# An antibody Fv against a GerMN domain-containing protein

Target, a GerMN domain-containing protein from Caudoviricetes: MIKLENTIKVFVPVTNNDGVKVDLNPEIKAALTVIGGATTYSARGNWVDDNKLYTDNINVIQFNTMDFNKDTTRVISDLVHSIFIKAEQLAVSVEINGVLYILESTEDIKELF

Starting Fv: VH: QVQLQQSGAELMKPGASVKISCKATGYTFTNYFMAWVKQRPGHGLEWIGEIDIGKGKTNYNEKFKGKATFTADTSSNTAYMQLSSLTSEDSAVYYCARNVANLYTFDYWGQGTTLTVSS VL: DIQMTQTTSSLSASLGDRVTISCRASQDIRYFVNWYQQKPDGTVKLLIYYTSHLMSGVPSRFSGSGSGTDYSLTISNLEQEDIATYFCQQYWKKPATFGGGTKLEIK

Modelled complex:
Amino acid sequence: MIKLENTIKVFVPVTNNDGVKVDLNPEIKAALTVIGGATTYSARGNWVDDNKLYTDNINVIQFNTMDFNKDTTRVISDLVHSIFIKAEQLAVSVEINGVLYILESTEDIKELF
Amino acid sequence: QVQLQQSGAELMKPGASVKISCKATGYTFTNYFMAWVKQRPGHGLEWIGEIDIGKGKTNYNEKFKGKATFTADTSSNTAYMQLSSLTSEDSAVYYCARNVANLYTFDYWGQGTTLTVSS
Amino acid sequence: DIQMTQTTSSLSASLGDRVTISCRASQDIRYFVNWYQQKPDGTVKLLIYYTSHLMSGVPSRFSGSGSGTDYSLTISNLEQEDIATYFCQQYWKKPATFGGGTKLEIK
Repeated sequence: MIKLENTIKVFVPVTNNDGVKVDLNPEIKAALTVIGGATTYSARGNWVDDNKLYTDNINVIQFNTMDFNKDTTRVISDLVHSIFIKAEQLAVSVEINGVLYILESTEDIKELF
Repeated sequence: QVQLQQSGAELMKPGASVKISCKATGYTFTNYFMAWVKQRPGHGLEWIGEIDIGKGKTNYNEKFKGKATFTADTSSNTAYMQLSSLTSEDSAVYYCARNVANLYTFDYWGQGTTLTVSS
Repeated sequence: DIQMTQTTSSLSASLGDRVTISCRASQDIRYFVNWYQQKPDGTVKLLIYYTSHLMSGVPSRFSGSGSGTDYSLTISNLEQEDIATYFCQQYWKKPATFGGGTKLEIK
């Protein structure tokens, strides 16, 4: 029996603001070289702004790891940077062991990783 | 298509002030920071500072406090940098650049504005 | 402030060559490095972010690597369009700072 005690979820919009598909395959491949495996599933994000309901299609990339070491943090940080750049996001959501973090800056990335 | 269009070259005398504009098109202007960068001949690039367009909050490199002032006009999608009390040390090319999500990662740059300060 | 040092200010190479441009930080910057290309006409383009990630549309002959204080940009199979000045930039600590640049010329 192999026990993977850490769960990391990264939340990725399916398309950028122009409707272009977000391709994170290089970053996912790099992360899997270190972490070994991930499960990706579709989800729908919902929020309210100015009393209007907004929805968004997202992919959740779930990593399960034994250790949360410097190599794991580096490849997840790679992925977060690419979500900001490729998906043109103002914020990136990451869940670590059930705690959701909303990252909005370099300082937030540094604090978490 | 993100585009940053800067105002034209300036020839100024010492002691004067100048205001350089940067008009943004192709994205939601208020959702990003605008950075300003200085390049002197034979020197590298220097980050002057940035403005959070949506909140109006400015953040200056300590080296440029009192020299540079950032403003923005959200109705015209235009950011401005004013340089005061000009000296020959202010002669440079100045760029505006879009800062991605406060990551100090400048994904789109203006064409540059050449400032010459001479007596 | 974190100093970024590009000790090679100018570099000449032949078409098809592999060139490496080095950048050294005055302290550990934990991969928080971007690379920019400035063409002779002054046009600036982000090539690489977070040490090694290529921007969309950047040819695969460009690559970035490094860790700690030492980072590099490598151009394999050098082409005429690669004539430019290349700058590294750290964003680990405010203020963001740039290297002095490395001008690349083709023989």

The site combines a helical stretch of the target, from Arg74 to Ile85, with the loop around Leu90 and the segment from Glu104 to Phe113. The light chain lies along the helix and reaches Lys110, while heavy-chain CDR-H3 meets Phe84, Ile85, Ser105 and Thr106. Numbering runs sequentially along each chain.

All structures and binding effects here are computed predictions, not experimental findings. Each round mutates the parent, the best design so far, and only an improved variant replaces it.

## The light-chain aromatics and CDR-H3

Round 1 makes light-chain Y31L+Y49P, a predicted step backward in binding from the parent. Leu31 still touches target Arg74. Framework Tyr49, however, lies against target His81, Ser82 and Ile85 and hydrogen-bonds to Ser82, and proline retains only the Ile85 contact. Losing the ring and its hydroxyl is the likelier cost.

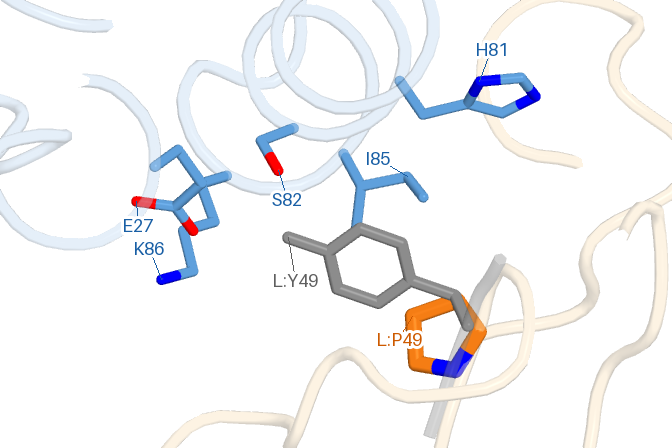
Light-chain Y49P near target His81, Ser82 and Ile85, with the old side chain gray, the new one orange and target residues blue. Throughout, dashed lines are the polar contacts of just the one model drawn; only those that persist from model to model count as bonds in the text.

Round 2 sets light-chain F32V+Y49N+Y50L against the parent, and predicted binding is far weaker. The variant cannot be placed reliably. In the parent, all three rings contact target His81, and the tyrosines hydrogen-bond to target Ser82 and Ser77, so the smaller side chains probably dismantle a shared aromatic surface.

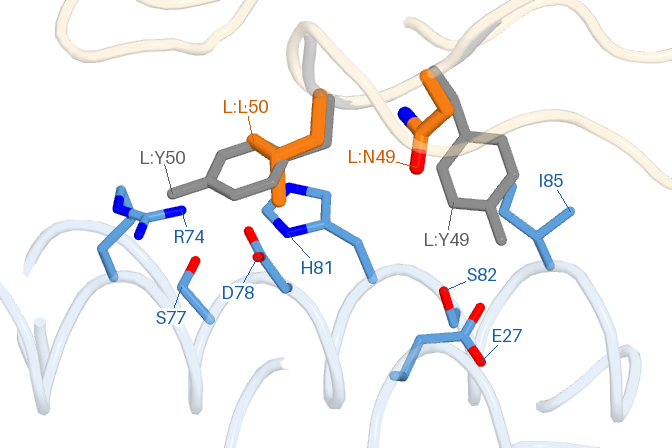
Light-chain Y49N+Y50L overlaid on the parent's pose, near target Ser77, Asp78, His81 and Ser82.

In round 3, the binder with heavy-chain A101G+Y104V is predicted to be comparable to the parent, which is retained. Glycine only grazes target Phe84, where alanine rested, and valine gives up the faint contact of Tyr104 with target Thr106. Neither original side chain appears essential here.

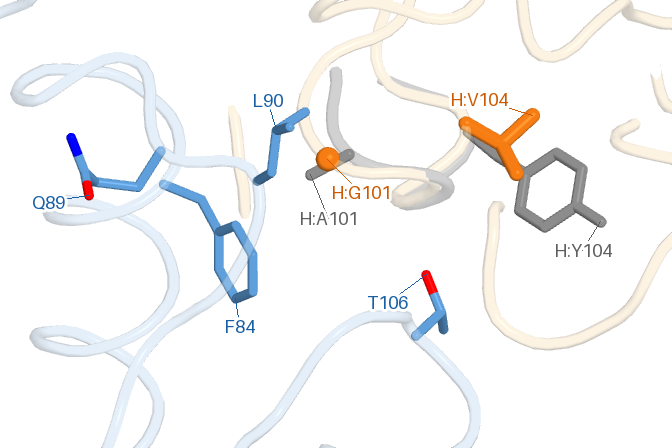
Heavy-chain A101G+Y104V near target Phe84, Gln89, Leu90 and Thr106.

All told, the heavy-chain A101G+L103F variant of round 4 is predicted to bind much more weakly. Phe103 extends to target Glu104 and Ile109 but loses the backbone hydrogen bond that Leu103 made to target Thr106, while Gly101 leaves target Phe84. Since A101G was tolerated in round 3, suspicion falls on the ring, which may be too bulky for this spot.

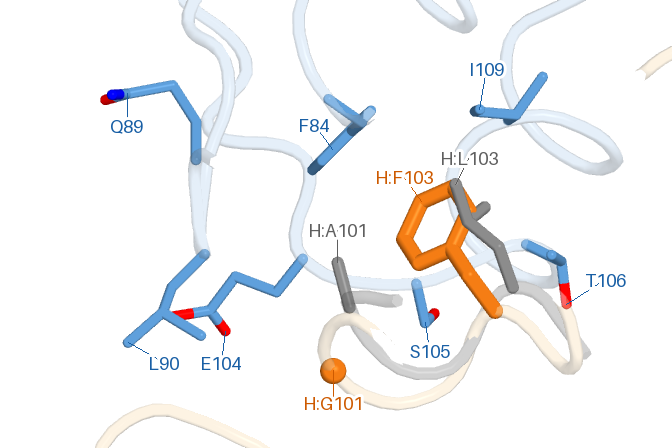
Heavy-chain A101G+L103F near target Phe84, Ser105, Thr106 and Ile109.

Introduced in round 5, heavy-chain N31S + light-chain F32H is a major predicted setback, leaving no dependable binding mode. In the parent, heavy-chain Asn31 touches target Leu90, and light-chain Phe32 sits among target His81, Thr106 and Lys110. A polar imidazole may suit that niche poorly, although the two mutations are not separated.

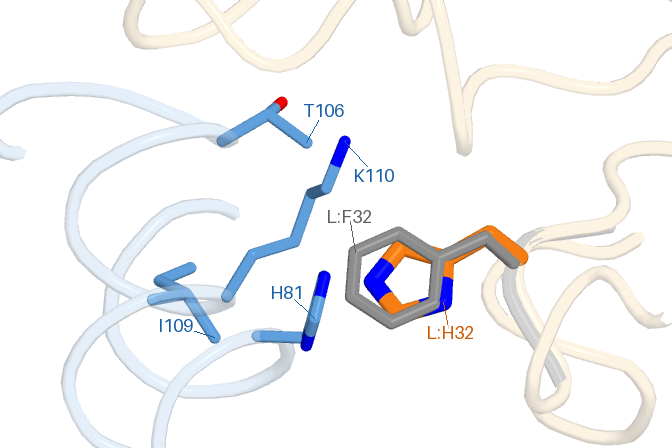
Light-chain F32H near target His81, Thr106, Ile109 and Lys110.

If heavy-chain N102S + light-chain W92Y is made, as in round 6, binding is predicted to be better, and this variant becomes the parent. Ser102 keeps the backbone-to-backbone hydrogen bond with target Thr106 and adds another through its backbone. Tyr92 holds target Lys110 as tryptophan did, and light-chain Phe32 gains target Ile109. A closer fit may outweigh some lost CDR-H3 packing and the approach of heavy-chain Asp107 to the like-charged target Glu88.

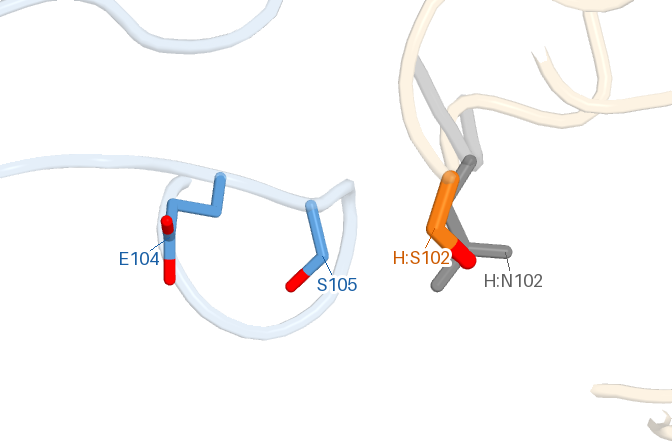
Heavy-chain N102S beside target Glu104 and Ser105.

## The rim, from target Arg74 to Glu88

Round 7 makes light-chain Y31N+K93R, a step back from the new parent in predicted binding. Asn31 hydrogen-bonds to target Arg74 where tyrosine lay against it, and Arg93 brushes target Lys110 as lightly as lysine did. An exposed hydrogen bond competes with water and may not repay the loss of an aromatic face against arginine.

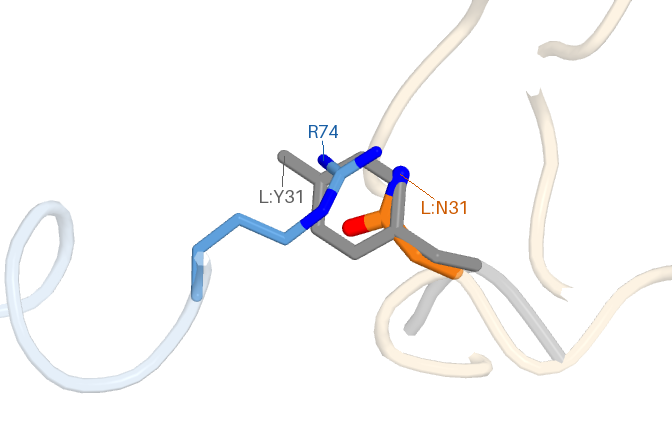
Light-chain Y31N beside target Arg74.

Round 8 compares heavy-chain R98N+V100N with the parent: far weaker in the prediction, with no trustworthy pose. The parent's Arg98 forms a salt bridge with target Glu88, and its Val100 skims target Phe84 and Gln89. The asparagines remove a complementary charge and bring polarity to a greasy patch, and either could matter.

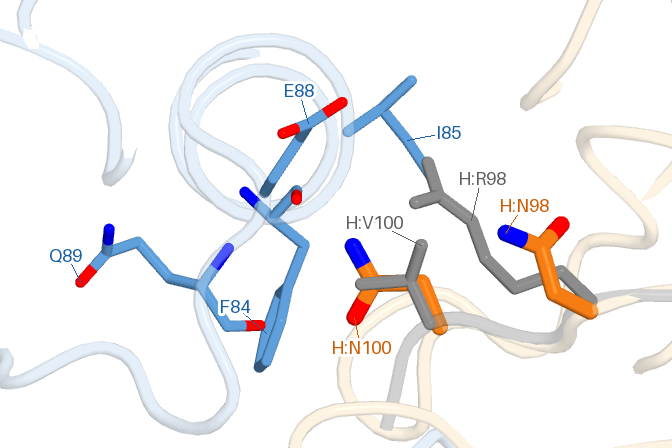
Heavy-chain R98N+V100N overlaid on the parent's pose, near target Phe84, Ile85, Glu88 and Gln89.

The round 9 binder, with light-chain R30Y+Y50S, is a weaker predicted hit than the parent. Tyr30 finds no stable partner, whereas arginine hydrogen-bonded to the backbone of target Phe113. Ser50 bonds to target Asp78 but gives up the tyrosine's hydrogen bond to Ser77 and its cover of Ser77, Asp78 and His81. The heavy-chain salt bridge to target Glu88 also disappears.

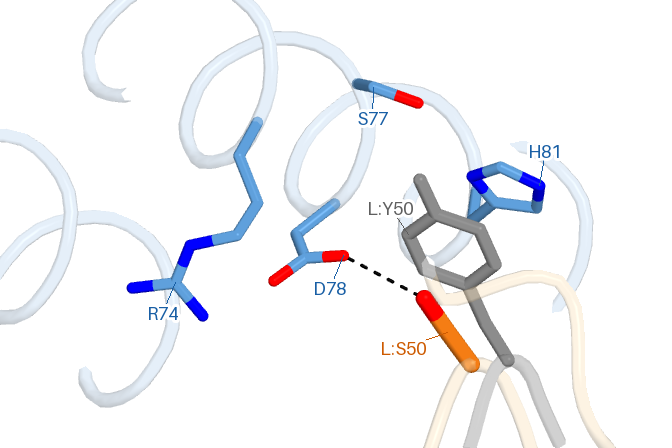
Light-chain Y50S near target Ser77, Asp78 and His81.

Overall, the round 10 variant, heavy-chain A101V + light-chain R30I, is expected to bind more weakly. Val101 keeps target Phe84 and Leu90 and adds Glu104, but Ile30 cannot replace the arginine's hydrogen bond, and light-chain Phe32 loses target Ile109. Together with round 9, this suggests that the long donor at light-chain position 30 is useful.

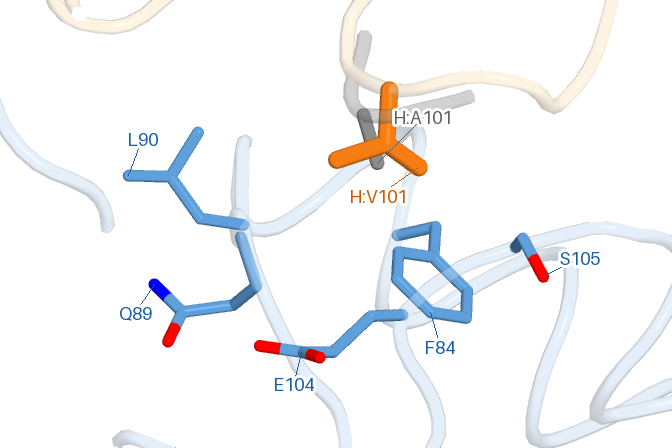
Heavy-chain A101V near target Phe84, Leu90 and Glu104.

Introduced in round 11, heavy-chain N31R + light-chain H53N is a predicted improvement, and both mutations are carried forward. Arg31 contacts target Asn17 instead of Leu90. Asn53 keeps the histidine's hydrogen bond to target Asp78 while releasing Glu27. Light-chain Tyr50 and Ser52 now engage target Arg74, and heavy-chain Asp107 no longer crowds target Glu88, so the benefit may be partly indirect.

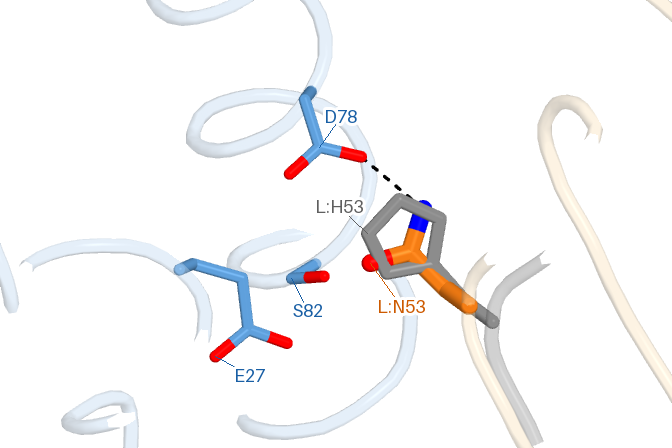
Light-chain H53N near target Glu27, Asp78 and Ser82.

With light-chain Y31D+Y50L, in round 12, binding is likely to be poorer than the parent's. Asp31 forms a salt bridge with target Arg74, but Leu50 touches only target Asp78 and His81, losing Arg74 and the hydrogen bond to Ser77. The new charge pair apparently cannot make up for two missing tyrosines.

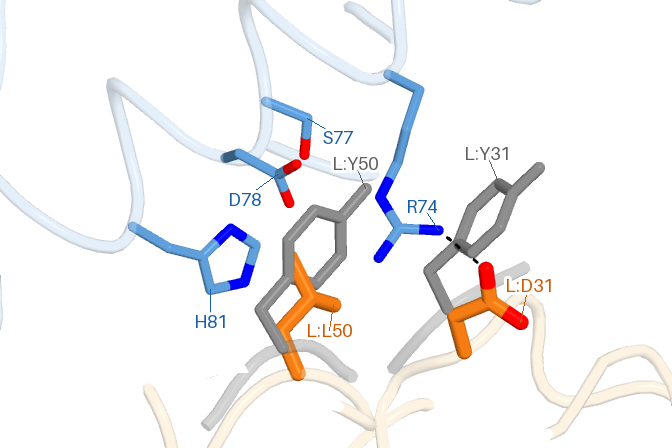
Light-chain Y31D+Y50L near target Arg74, Ser77, Asp78 and His81.

## Around target His81, Phe84 and Ile85

Round 13 combines heavy-chain V100L with light-chain Y31D+Y49Q, a large step backward in predicted binding. No convincing complex emerges. Glutamine can hydrogen-bond, but lacks the flat surface that Tyr49 lays over target His81, Ser82 and Ile85. The extra bulk of Leu100 near target Phe84 and the loss of Tyr31 from target Arg74 may also contribute.

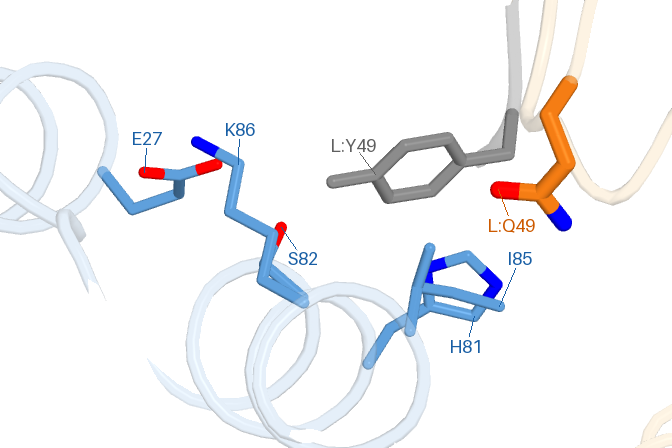
Light-chain Y49Q near target His81, Ser82 and Ile85.

Round 14 sets heavy-chain L103I+T105I + light-chain M55Y against the parent: predicted binding is stronger, and the variant takes its place. The partners are unchanged, with Ile103 against target Phe84 and Ser105, and both Ile105 and Tyr55 against target Ile85. Better nonpolar complementarity is plausible, though the contacts single out no mutation. Heavy-chain Val100 gains target Glu88 while Arg98 loses its salt bridge there, so that bridge seems dispensable.

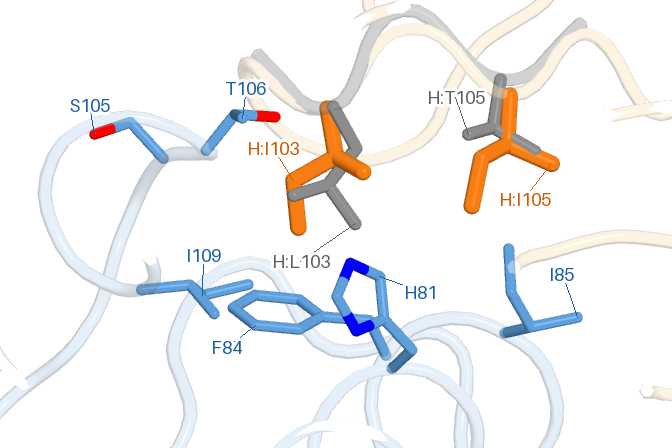
Heavy-chain L103I+T105I near target Phe84, Ile85 and Ser105.

In round 15, the binder with heavy-chain S102Q+I105T + light-chain Y49V is a far weaker predicted hit. The pose shifts, and none of the new residues holds a lasting contact. Gone are the backbone hydrogen bonds from Ser102 to target Glu104 and Thr106, the contact of Ile105 with target Ile85, and the hold of Tyr49 on the helix. Heavy-chain Tyr32 and Val100 also leave target Glu88.

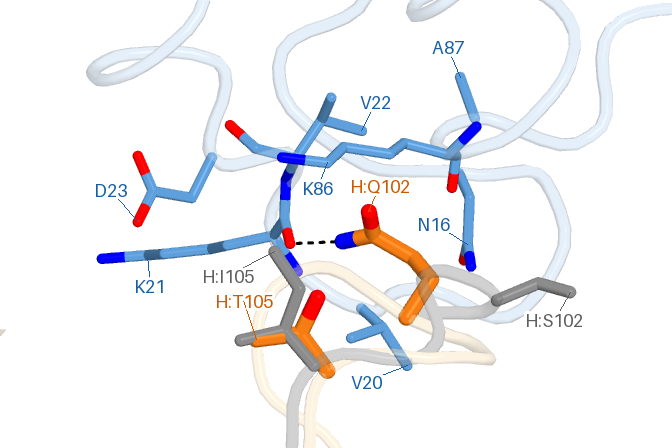
Heavy-chain S102Q+I105T, with the parent overlaid on the variant's pose, near target Val20, Lys21, Lys86 and Ala87.

On balance, the heavy-chain F33Y+A101S variant of round 16 is modelled as binding more weakly. Position 33 has no persistent target contact with either ring. Ser101 keeps target Phe84 and Leu90 and adds hydrogen bonds to the backbone of Leu90 and Glu104. These contacts do not explain the decline, though burying a hydroxyl may cost more than its bonds return.

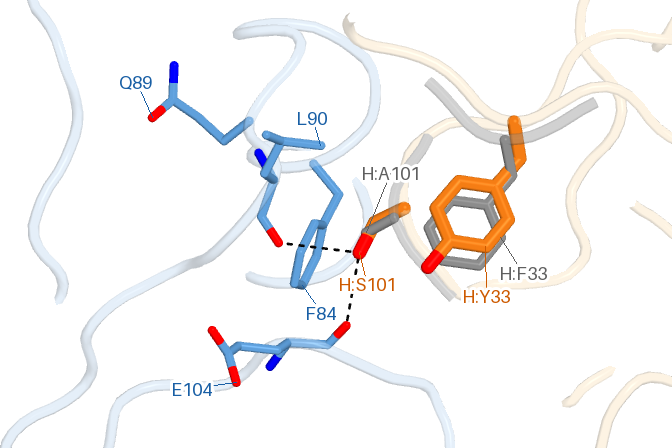
Heavy-chain F33Y+A101S with target Phe84, Leu90 and Glu104.

Introduced in round 17, heavy-chain I103R + light-chain Y49N is a severe predicted setback, and the binding mode becomes uncertain. Arginine puts a long, charged side chain where isoleucine met target Phe84, while asparagine is probably too short to span target His81 to Ile85 as tyrosine does.

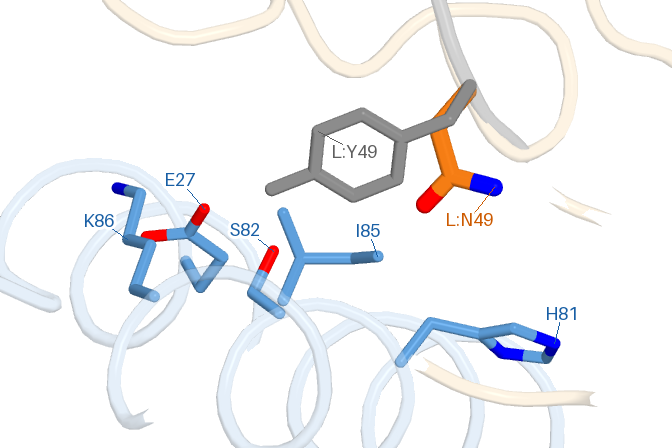
Light-chain Y49N overlaid on the parent's pose, near target His81, Ser82 and Ile85.

If light-chain F32V+Y50R is made, as in round 18, binding is expected to be far poorer, with no reliable placement on the target. Both mutations remove rings from target His81. Valine is unlikely to fill the space toward target Ile109 and Lys110, and arginine, although near target Asp78, might be repelled by Arg74.

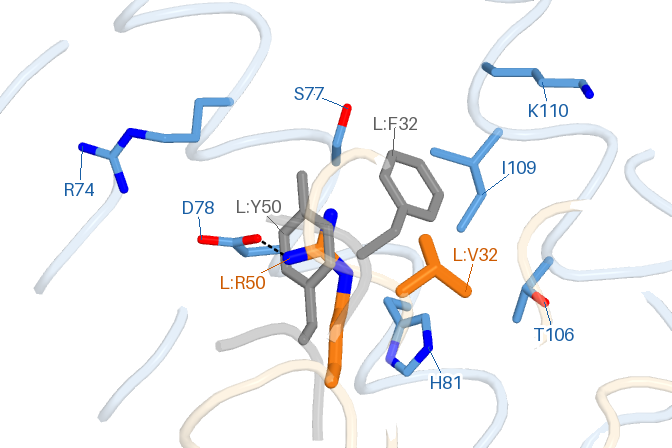
Light-chain F32V+Y50R near target Arg74, Asp78, His81, Ile109 and Lys110.

## What the target asks of a binder

The best design is the round 14 variant, with heavy-chain N31R+N102S+L103I+T105I and light-chain H53N+M55Y+W92Y. Its interface is modelled with confidence, and it is predicted to bind far better than the starting Fv.

Final Fv: VH: QVQLQQSGAELMKPGASVKISCKATGYTFTRYFMAWVKQRPGHGLEWIGEIDIGKGKTNYNEKFKGKATFTADTSSNTAYMQLSSLTSEDSAVYYCARNVASIYIFDYWGQGTTLTVSS VL: DIQMTQTTSSLSASLGDRVTISCRASQDIRYFVNWYQQKPDGTVKLLIYYTSNLYSGVPSRFSGSGSGTDYSLTISNLEQEDIATYFCQQYYKKPATFGGGTKLEIK

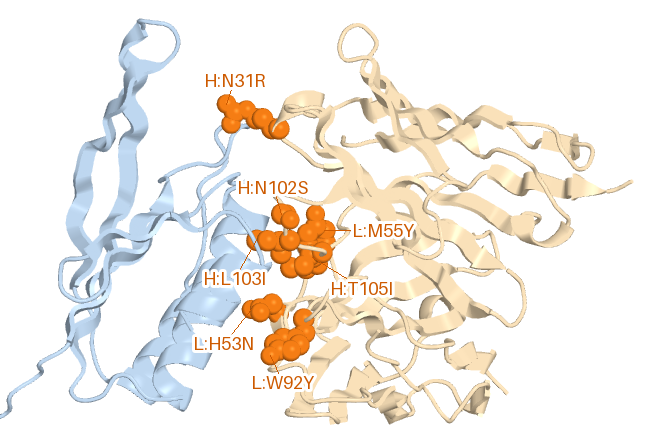
The final complex, with the target pale blue, the binder pale orange and side chains that differ from the start as orange spheres.

The predictions favor an aromatic enclosure of target His81 by light-chain Phe32, Tyr49, Tyr50 and Tyr91, with the tyrosines hydrogen-bonding to target Ser82, Ser77 and His81 respectively. Every variant replacing one of the first three fares worse, although always with other mutations present. At the rim, the favored light chain keeps Tyr31 against target Arg74 and Asn53 bonded to target Asp78. Its Tyr92 meets target Lys110, whose backbone now receives the hydrogen bond from Arg30.

Target Phe84 and Ile85 appear to want nonpolar partners: compact heavy-chain Val100, Ala101, Ile103 and Ile105, together with light-chain Tyr55. A small serine at heavy-chain position 102 accommodates backbone pairing with target Glu104 and Thr106, and heavy-chain Tyr32 hydrogen-bonds to target Glu88.

The predictions argue against bulky or charged residues at heavy-chain position 103, and against trading the light-chain rings for smaller or more polar side chains, even when the exchange offers a new hydrogen bond or salt bridge.